Learning from replacements in an antibody Fv against a PH domain-containing protein

The target is a PH domain-containing protein from Micromonospora, and the binder is an antibody Fv made of two chains, VH and VL.

Target sequence: MASTALTADHLHIRFTAGERMWIRREHLTVPLTAVRDATAVTEPLRLARGARSGLAVSGFVKIGTWGVLGGPRQLVSARAGQPGLHLTVDRAVTGYDEILLSDPTAPTVADAIRHATRSRP

Starting design: VH: EVQLQQPGPVLVKPGASVRMSCKASGYTFTEYPMNWVKQSHGKSLEWIGIILPDDGLTKYNQKFKGKATLTVDTSSSTAYMELNSLTSEDSAVYYCTRMPFLINPEDYTSYWGQGTSVTVSS VL: DVVLTQTPLSLPVNIGDQASISCKSTKSLLDLDGNTYLDWYLQKPGQSPQLLIYLASNRASGVPDRFSGSGSGTDFTLKISRVEAEDLGVYYCFQHYDQFTFGSGTKLEIK

In silico complex, binder last:
Amino acid sequence: MASTALTADHLHIRFTAGERMWIRREHLTVPLTAVRDATAVTEPLRLARGARSGLAVSGFVKIGTWGVLGGPRQLVSARAGQPGLHLTVDRAVTGYDEILLSDPTAPTVADAIRHATRSRP
Amino acid sequence: EVQLQQPGPVLVKPGASVRMSCKASGYTFTEYPMNWVKQSHGKSLEWIGIILPDDGLTKYNQKFKGKATLTVDTSSSTAYMELNSLTSEDSAVYYCTRMPFLINPEDYTSYWGQGTSVTVSS
Amino acid sequence: DVVLTQTPLSLPVNIGDQASISCKSTKSLLDLDGNTYLDWYLQKPGQSPQLLIYLASNRASGVPDRFSGSGSGTDFTLKISRVEAEDLGVYYCFQHYDQFTFGSGTKLEIK
């Protein structure tokens, strides 16, 4: 699974060697000023929508980019049976409208992101 | 060239366990899920389960939960399936397969092992 | 569980005939991502299965254009425009929408 590290100013997302082919990057650094919302969801896999570029096995794993032909552009690294992080982000800054990541600690991470962004206008 | 190598036929007694291998070559093993499929004599194909070698995540057909266990050894690019508590209903050919999962792989086809025939006899 | 029902179970044809095989699903195979998760496989005698059609209508690499897939939601069809001797075998539909399942198979037999 992709990993996250939260600093005072940024969320750092790192992808595994197996994910990099489908996501076409080793990492993504998201400034917290670019995060509009952060929630924990029980089935992040089910929130991927639209045409895709990447690996998709319905009900099991989705890794890559969704929304490539229209609609919200989603960065997705999602697996069945895991809670996940659902971020709404600034497309101009990040290249995506949404980020969907499986993370067993998603409630804690989402809460920490919300707390870090509440000190900002 | 993508290849999936499976061992030849095995004969086992009822109540025993069997572990079979599927050695992958010609691609990066951790990038693609591996499926396992059962074919009983004269019957249709049955999906057993899937494993993602990157992190070992598995999903099983409900019929095979508790019967089959899927694992991988990424250092040898090998997938394994263990079947426990064997009965005559488990006599079948078992395939490993890499099924196509999409838009940006360089090819759009499936790759199958030759199958391992398991015979459970008293 | 998603059940796939194939008809016919056996399909005898002459070389050059058109063949048509049906697969009906108990649930829609259209996912929220806009893809329809139904594939078609051929198992020739003594061989492992091979992919013919993926995601309802796309031909796999190296598959001749006489093979075509169609359908939406729950009803799917595989067509062979001109059957050749090498097409002999059992055809399976396969869904990978949820709890992946195969159809019962259709045996294509040359008269």

The structures and the binding effects described here are computed, not measured; they are plausible, but they remain predictions. Residues are numbered sequentially along each chain.

Problem: The starting design serves as the first reference. In its VH, P100 sits in CDR-H3 and has no steady contact with the target. The replacement is P100V, which exchanges a rigid ring for a small branched side chain. Does a nonpolar residue with a different shape find something to do here?

Solution: The variant comes out level with the reference in the prediction, so the reference stays as it is. V100 does find partners, resting against the target's W22 and L55, and I103 of VH gains contact with S53. Meanwhile L102 of VH lets go of R52. Perhaps these gains and losses roughly cancel.

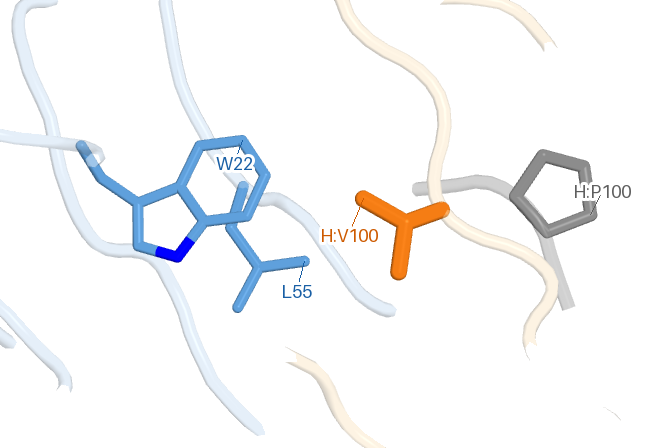
VH P100V beside the target's W22 and L55, with the old side chain in gray, the new one in orange and the target's residues in blue. The close-ups each come from a single predicted structure, whose polar contacts are dashed; a bond that most other predictions lack is treated as absent in the text.

Problem: Now take two VH replacements together, P33V in CDR-H1 and F101L in CDR-H3. In the reference, P33 lies against the target's L55, while the aromatic ring of F101 covers L55 and V57. Both new side chains are still nonpolar. Is that enough?

Solution: The pair is expected to reduce affinity, and the reference is kept. V33 now has only a marginal contact with L55. L101 forms a hydrogen bond to R52 through its backbone, but its packing on L55 and V57 is gone. Elsewhere in VH, E31 loses its backbone hydrogen bond to W22, Y32 its packing on W22, and L102 its contact with R52. A likely reason is the thinner nonpolar contact, though the trial cannot say which replacement matters more.

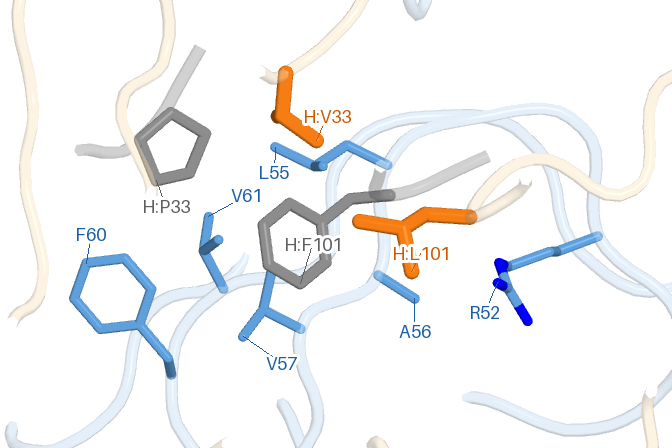
VH P33V and F101L near the target's L55 and V57.

Problem: I50 of VH sits in CDR-H2 and packs against the target's F60. The replacement I50M keeps the side chain nonpolar but makes it longer and more flexible. Can methionine stand in for isoleucine?

Solution: This variant scores far below the reference in the prediction, and I50 stays. The model no longer settles on a dependable placement of the binder, so no new contacts can be read for M50. Since methionine is nonpolar too, greasiness alone seems not to be enough; the longer, unbranched shape may fit poorly.

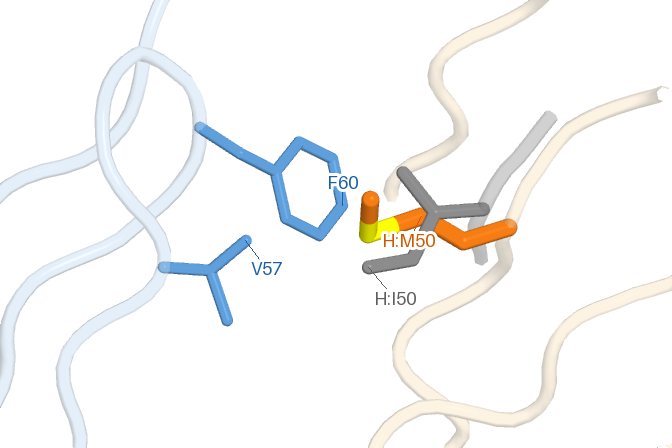
VH I50M near the target's V57 and F60.

Problem: Stay at the same position, with the same reference and the same contact to F60, but try I50R. Arginine is also long, and it carries a positive charge. What should one expect beside an aromatic ring?

Solution: Again the variant falls far behind in the prediction, and the reference is unchanged. No trustworthy arrangement emerges for R50. Length is what arginine shares with methionine, so a poor fit could account for both results, with the charge possibly adding to the difficulty.

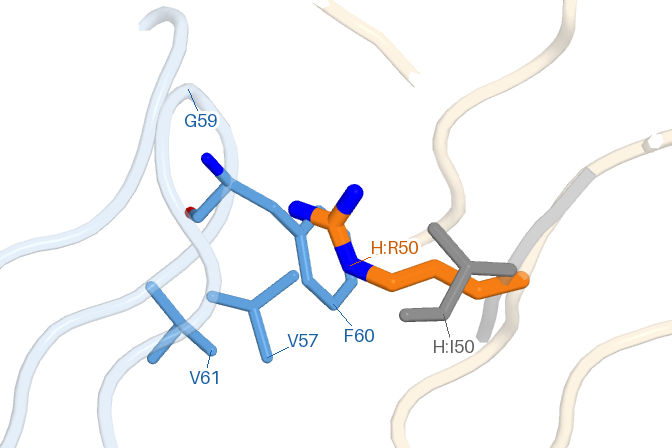
VH I50R, laid onto the earlier design's pose, near the target's F60 and V61.

Problem: D55 of VH, also in CDR-H2, forms a salt bridge with the target's R79. The replacement D55G removes the whole side chain, charge included. What is such a salt bridge worth?

Solution: The variant comes out ahead in the prediction and becomes the new reference. G55 has no steady contact of its own, and the salt bridge is gone. Elsewhere in VH, E31 now touches G18 and L102 packs on W22, while K59 loses its hydrogen bond to the backbone of G59, F101 its packing on L55, and L102 its contact with R52. The contacts do not explain the gain; they show only that this salt bridge is not essential to the predicted binding.

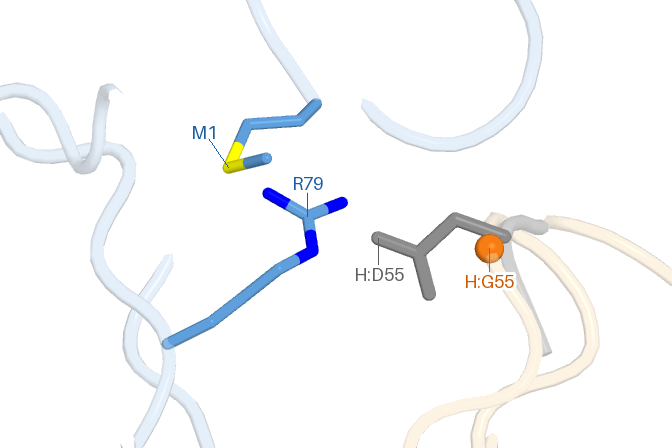
VH D55G near the target's R79.

Problem: With G55 in place, turn to L57 of VH in CDR-H2, which packs on the target's F60 and R79. The replacement L57I keeps the same atoms in a different arrangement, moving the branch closer to the backbone. Could so mild a change matter?

Solution: It is expected to reduce affinity by a large margin, and the reference holds. The predicted pose is no longer reliable, so I57 cannot be assigned any contacts. Size and polarity are essentially unchanged, which leaves side-chain shape as the likeliest cause.

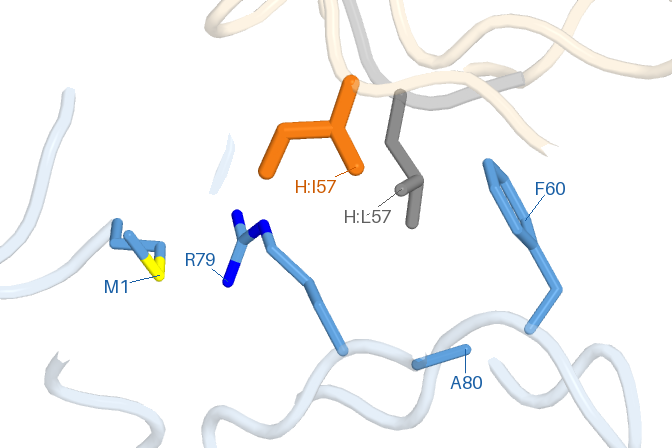
VH L57I near the target's F60 and R79.

Problem: L102 of VH, in CDR-H3, now packs on the target's W22 and L55. The replacement L102W offers a much larger aromatic surface. Does more surface mean more binding?

Solution: Not in this prediction, where the variant scores far below the reference, which therefore remains. No confident placement is found, and W102 has no contacts that can be trusted. The bulk of tryptophan may simply be too much for the space beside W22 and L55.

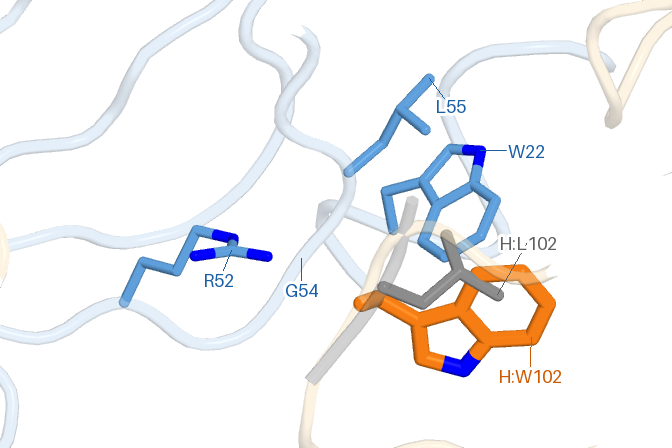
VH L102W near the target's W22 and L55.

Problem: Move to the other chain. D33 of VL, in CDR-L1, forms a salt bridge with the target's R52 in the current reference. The replacement D33G strips away the charged side chain, much as D55G did in VH. Should the result be the same?

Solution: It is not: this variant comes out far behind in the prediction, and D33 is retained. The modelled complex loses its dependable pose, leaving nothing to read at G33. The loss of a negative charge facing a positive arginine is a plausible reason.

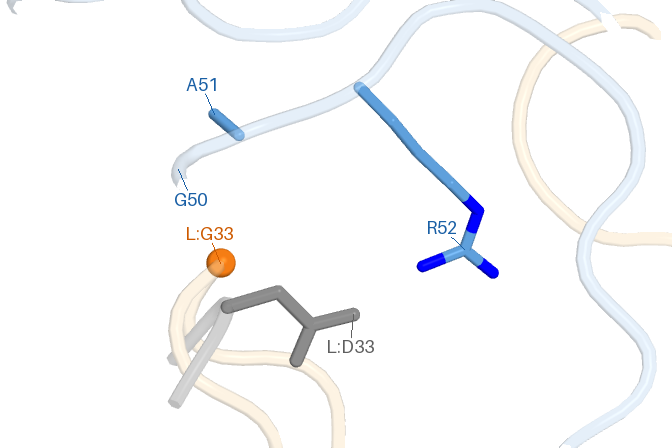
VL D33G near the target's R52.

Problem: Two replacements arrive together, one in each chain. L52Q in CDR-H2 of VH alters a leucine that packs on the target's F60, V61 and R79. Y37F in CDR-L1 of VL removes the hydroxyl from a tyrosine that hydrogen-bonds to R52. What happens when both change?

Solution: The pair scores far below the reference in the prediction and is not carried forward. Neither Q52 nor F37 has a position firm enough to describe. Putting a polar group against nonpolar F60 and V61, and losing a hydrogen-bonding hydroxyl near R52, could each do harm, but this trial does not separate them.

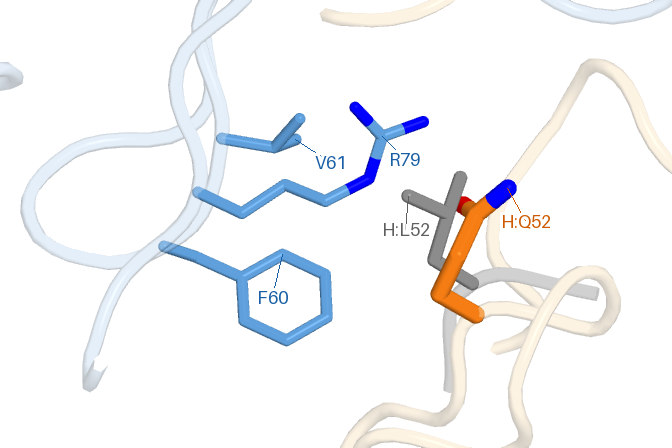
VH L52Q, laid onto the earlier design's pose, near the target's F60, V61 and R79.

Problem: Another pair shortens both chains' third loops. L102A in CDR-H3 of VH trims the leucine that rests on the target's W22 and L55. Y97G in CDR-L3 of VL removes a large aromatic side chain, although the contact listed for Y97 is a backbone hydrogen bond to S58. What survives the trimming?

Solution: The variant is expected to enhance affinity, and it becomes the new reference. A102 still packs on W22 and L55, and G97 keeps its backbone hydrogen bond to S58. In VH, D54 gains a backbone hydrogen bond to R79, and I103 gains a backbone-to-backbone one with G54, while L57 loses its contact with R79. Smaller side chains may let the loops settle closer, but the credit cannot be divided between the two replacements.

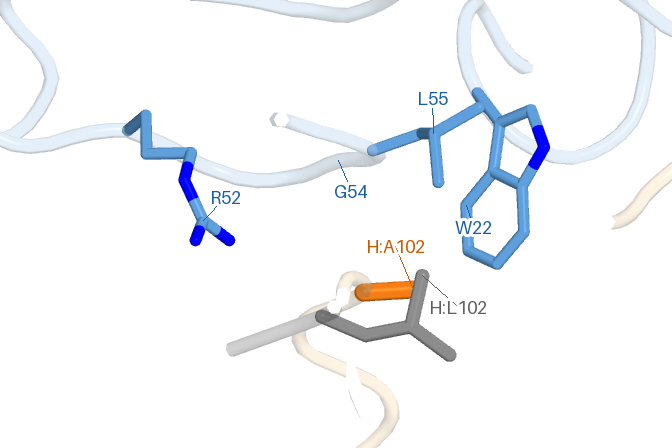
VH L102A near the target's W22 and L55.

Problem: Return to D33 of VL, which in this new reference makes only slight contact with the target's G50. The replacement D33Y brings a large aromatic ring with a hydroxyl. Can extra contact make up for the missing charge?

Solution: The variant comes out behind in the prediction, and the reference keeps D33. Y33 does gain contact: it packs on G50 and hydrogen-bonds to that residue's backbone. In VH, L57 regains R79 while L52 loses V61. As with D33G, a negative charge near R52 is lost, and this may outweigh what the ring gains.

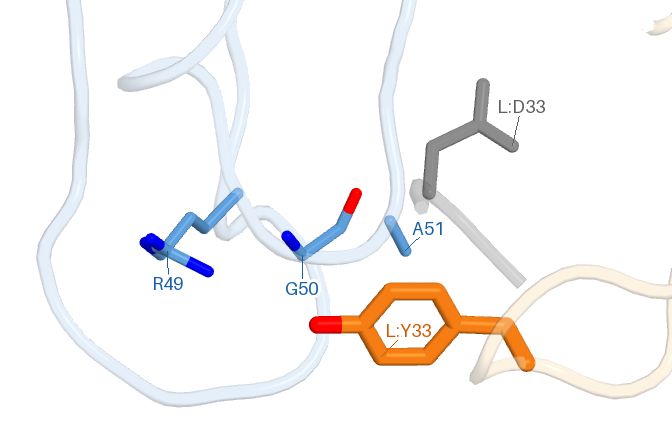
VL D33Y near the target's G50, with the old binder laid onto the new pose.

Problem: Y108 of VH lies in CDR-H3 but has no steady contact with the target. The replacement Y108Q exchanges an aromatic ring for a smaller polar chain. Does a residue away from the contact surface still count?

Solution: Here the prediction shows no real difference, and the reference stays unchanged. Q108 has no steady target contact either, which fits the flat result.

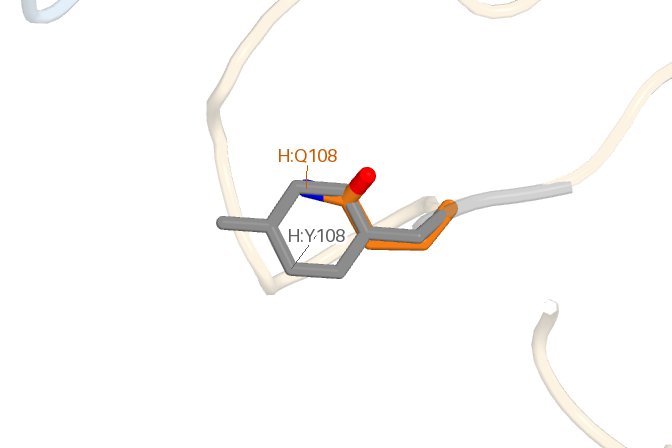
VH Y108Q, with no target residue close enough to be drawn.

Problem: T58 of VH, in CDR-H2, makes only glancing contact with the target's F60. The replacement T58Y puts a large aromatic ring at this edge, where it might stack on F60. Does it?

Solution: The variant is expected to reduce affinity greatly, so T58 remains. No reliable pose results, and any stacking by Y58 is therefore unsupported. The ring may be too bulky between neighbors that already pack on F60.

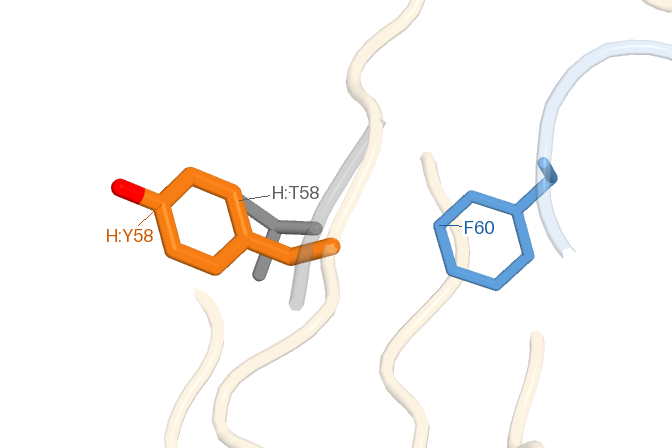
VH T58Y, laid onto the earlier design's pose, near the target's F60.

Problem: Q99 of VL, in CDR-L3, has no steady target contact. The replacement Q99P introduces a residue that restricts the backbone. Can a position that touches nothing still influence binding?

Solution: This one scores above the reference in the prediction and replaces it. P99 itself still has no steady contact. Nearby, D98 of VL now packs on S58, while G97 gives up its backbone hydrogen bond to S58. In VH, K59 gains a hydrogen bond to the backbone of G59, and I50 loses its contact with V57. A stiffer loop might favor this arrangement, though the contacts alone do not settle it.

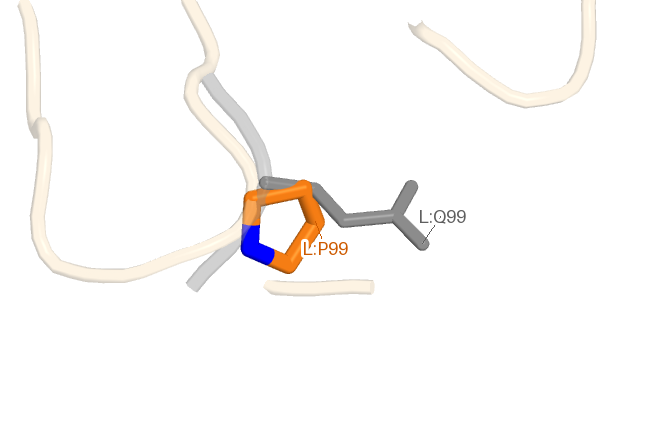
VL Q99P, with no target residue close enough to be drawn.

The best design overall is this last one, which carries D55G and L102A in VH and Y97G and Q99P in VL. It is predicted to bind far better than the starting design.

Final design: VH: EVQLQQPGPVLVKPGASVRMSCKASGYTFTEYPMNWVKQSHGKSLEWIGIILPDGGLTKYNQKFKGKATLTVDTSSSTAYMELNSLTSEDSAVYYCTRMPFAINPEDYTSYWGQGTSVTVSS VL: DVVLTQTPLSLPVNIGDQASISCKSTKSLLDLDGNTYLDWYLQKPGQSPQLLIYLASNRASGVPDRFSGSGSGTDFTLKISRVEAEDLGVYYCFQHGDPFTFGSGTKLEIK

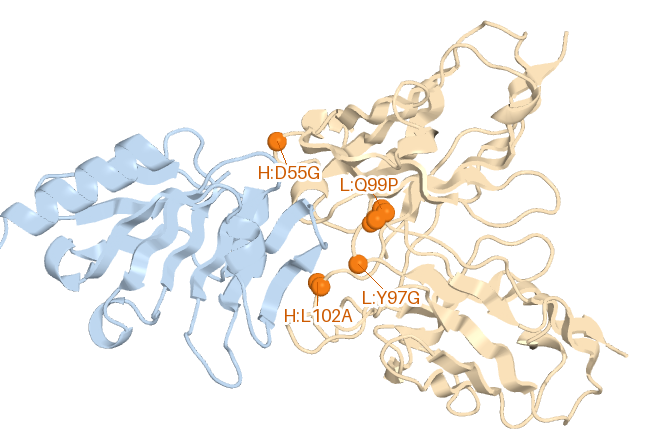
The whole final complex, with the target in pale blue, the binder in pale orange and the side chains that differ from the start as orange spheres.

What, then, do the predictions favor against this target? At its center they favor a nonpolar patch in CDR-H2 of VH, where I50, L52 and L57 pack on F60. I50 and L57 tolerate none of the replacements tried, even nonpolar ones, so shape seems to matter as well as greasiness. L52 probably belongs with them, but its only test came alongside Y37F. At T58, a large ring is best avoided.

Around W22 and L55, CDR-H1 and CDR-H3 of VH supply E31, Y32, P33 and A102. At position 102 a small side chain looks suitable and tryptophan does not, though alanine was tested only together with Y97G. P33 and F101, which packs on V57, are best kept, with the doubt that they were changed as a pair.

Near R52, the predictions favor an acid at D33 of VL, since both glycine and tyrosine fall behind there; the hydroxyl of Y37 may help too. Yet not every charge pair pays: near R79, giving up D55 comes out ahead, while the neighboring D54 forms a salt bridge with R79 in the final model. Finally, positions without direct contact deserve a test of their own, because Y108Q changes little while Q99P is predicted to help.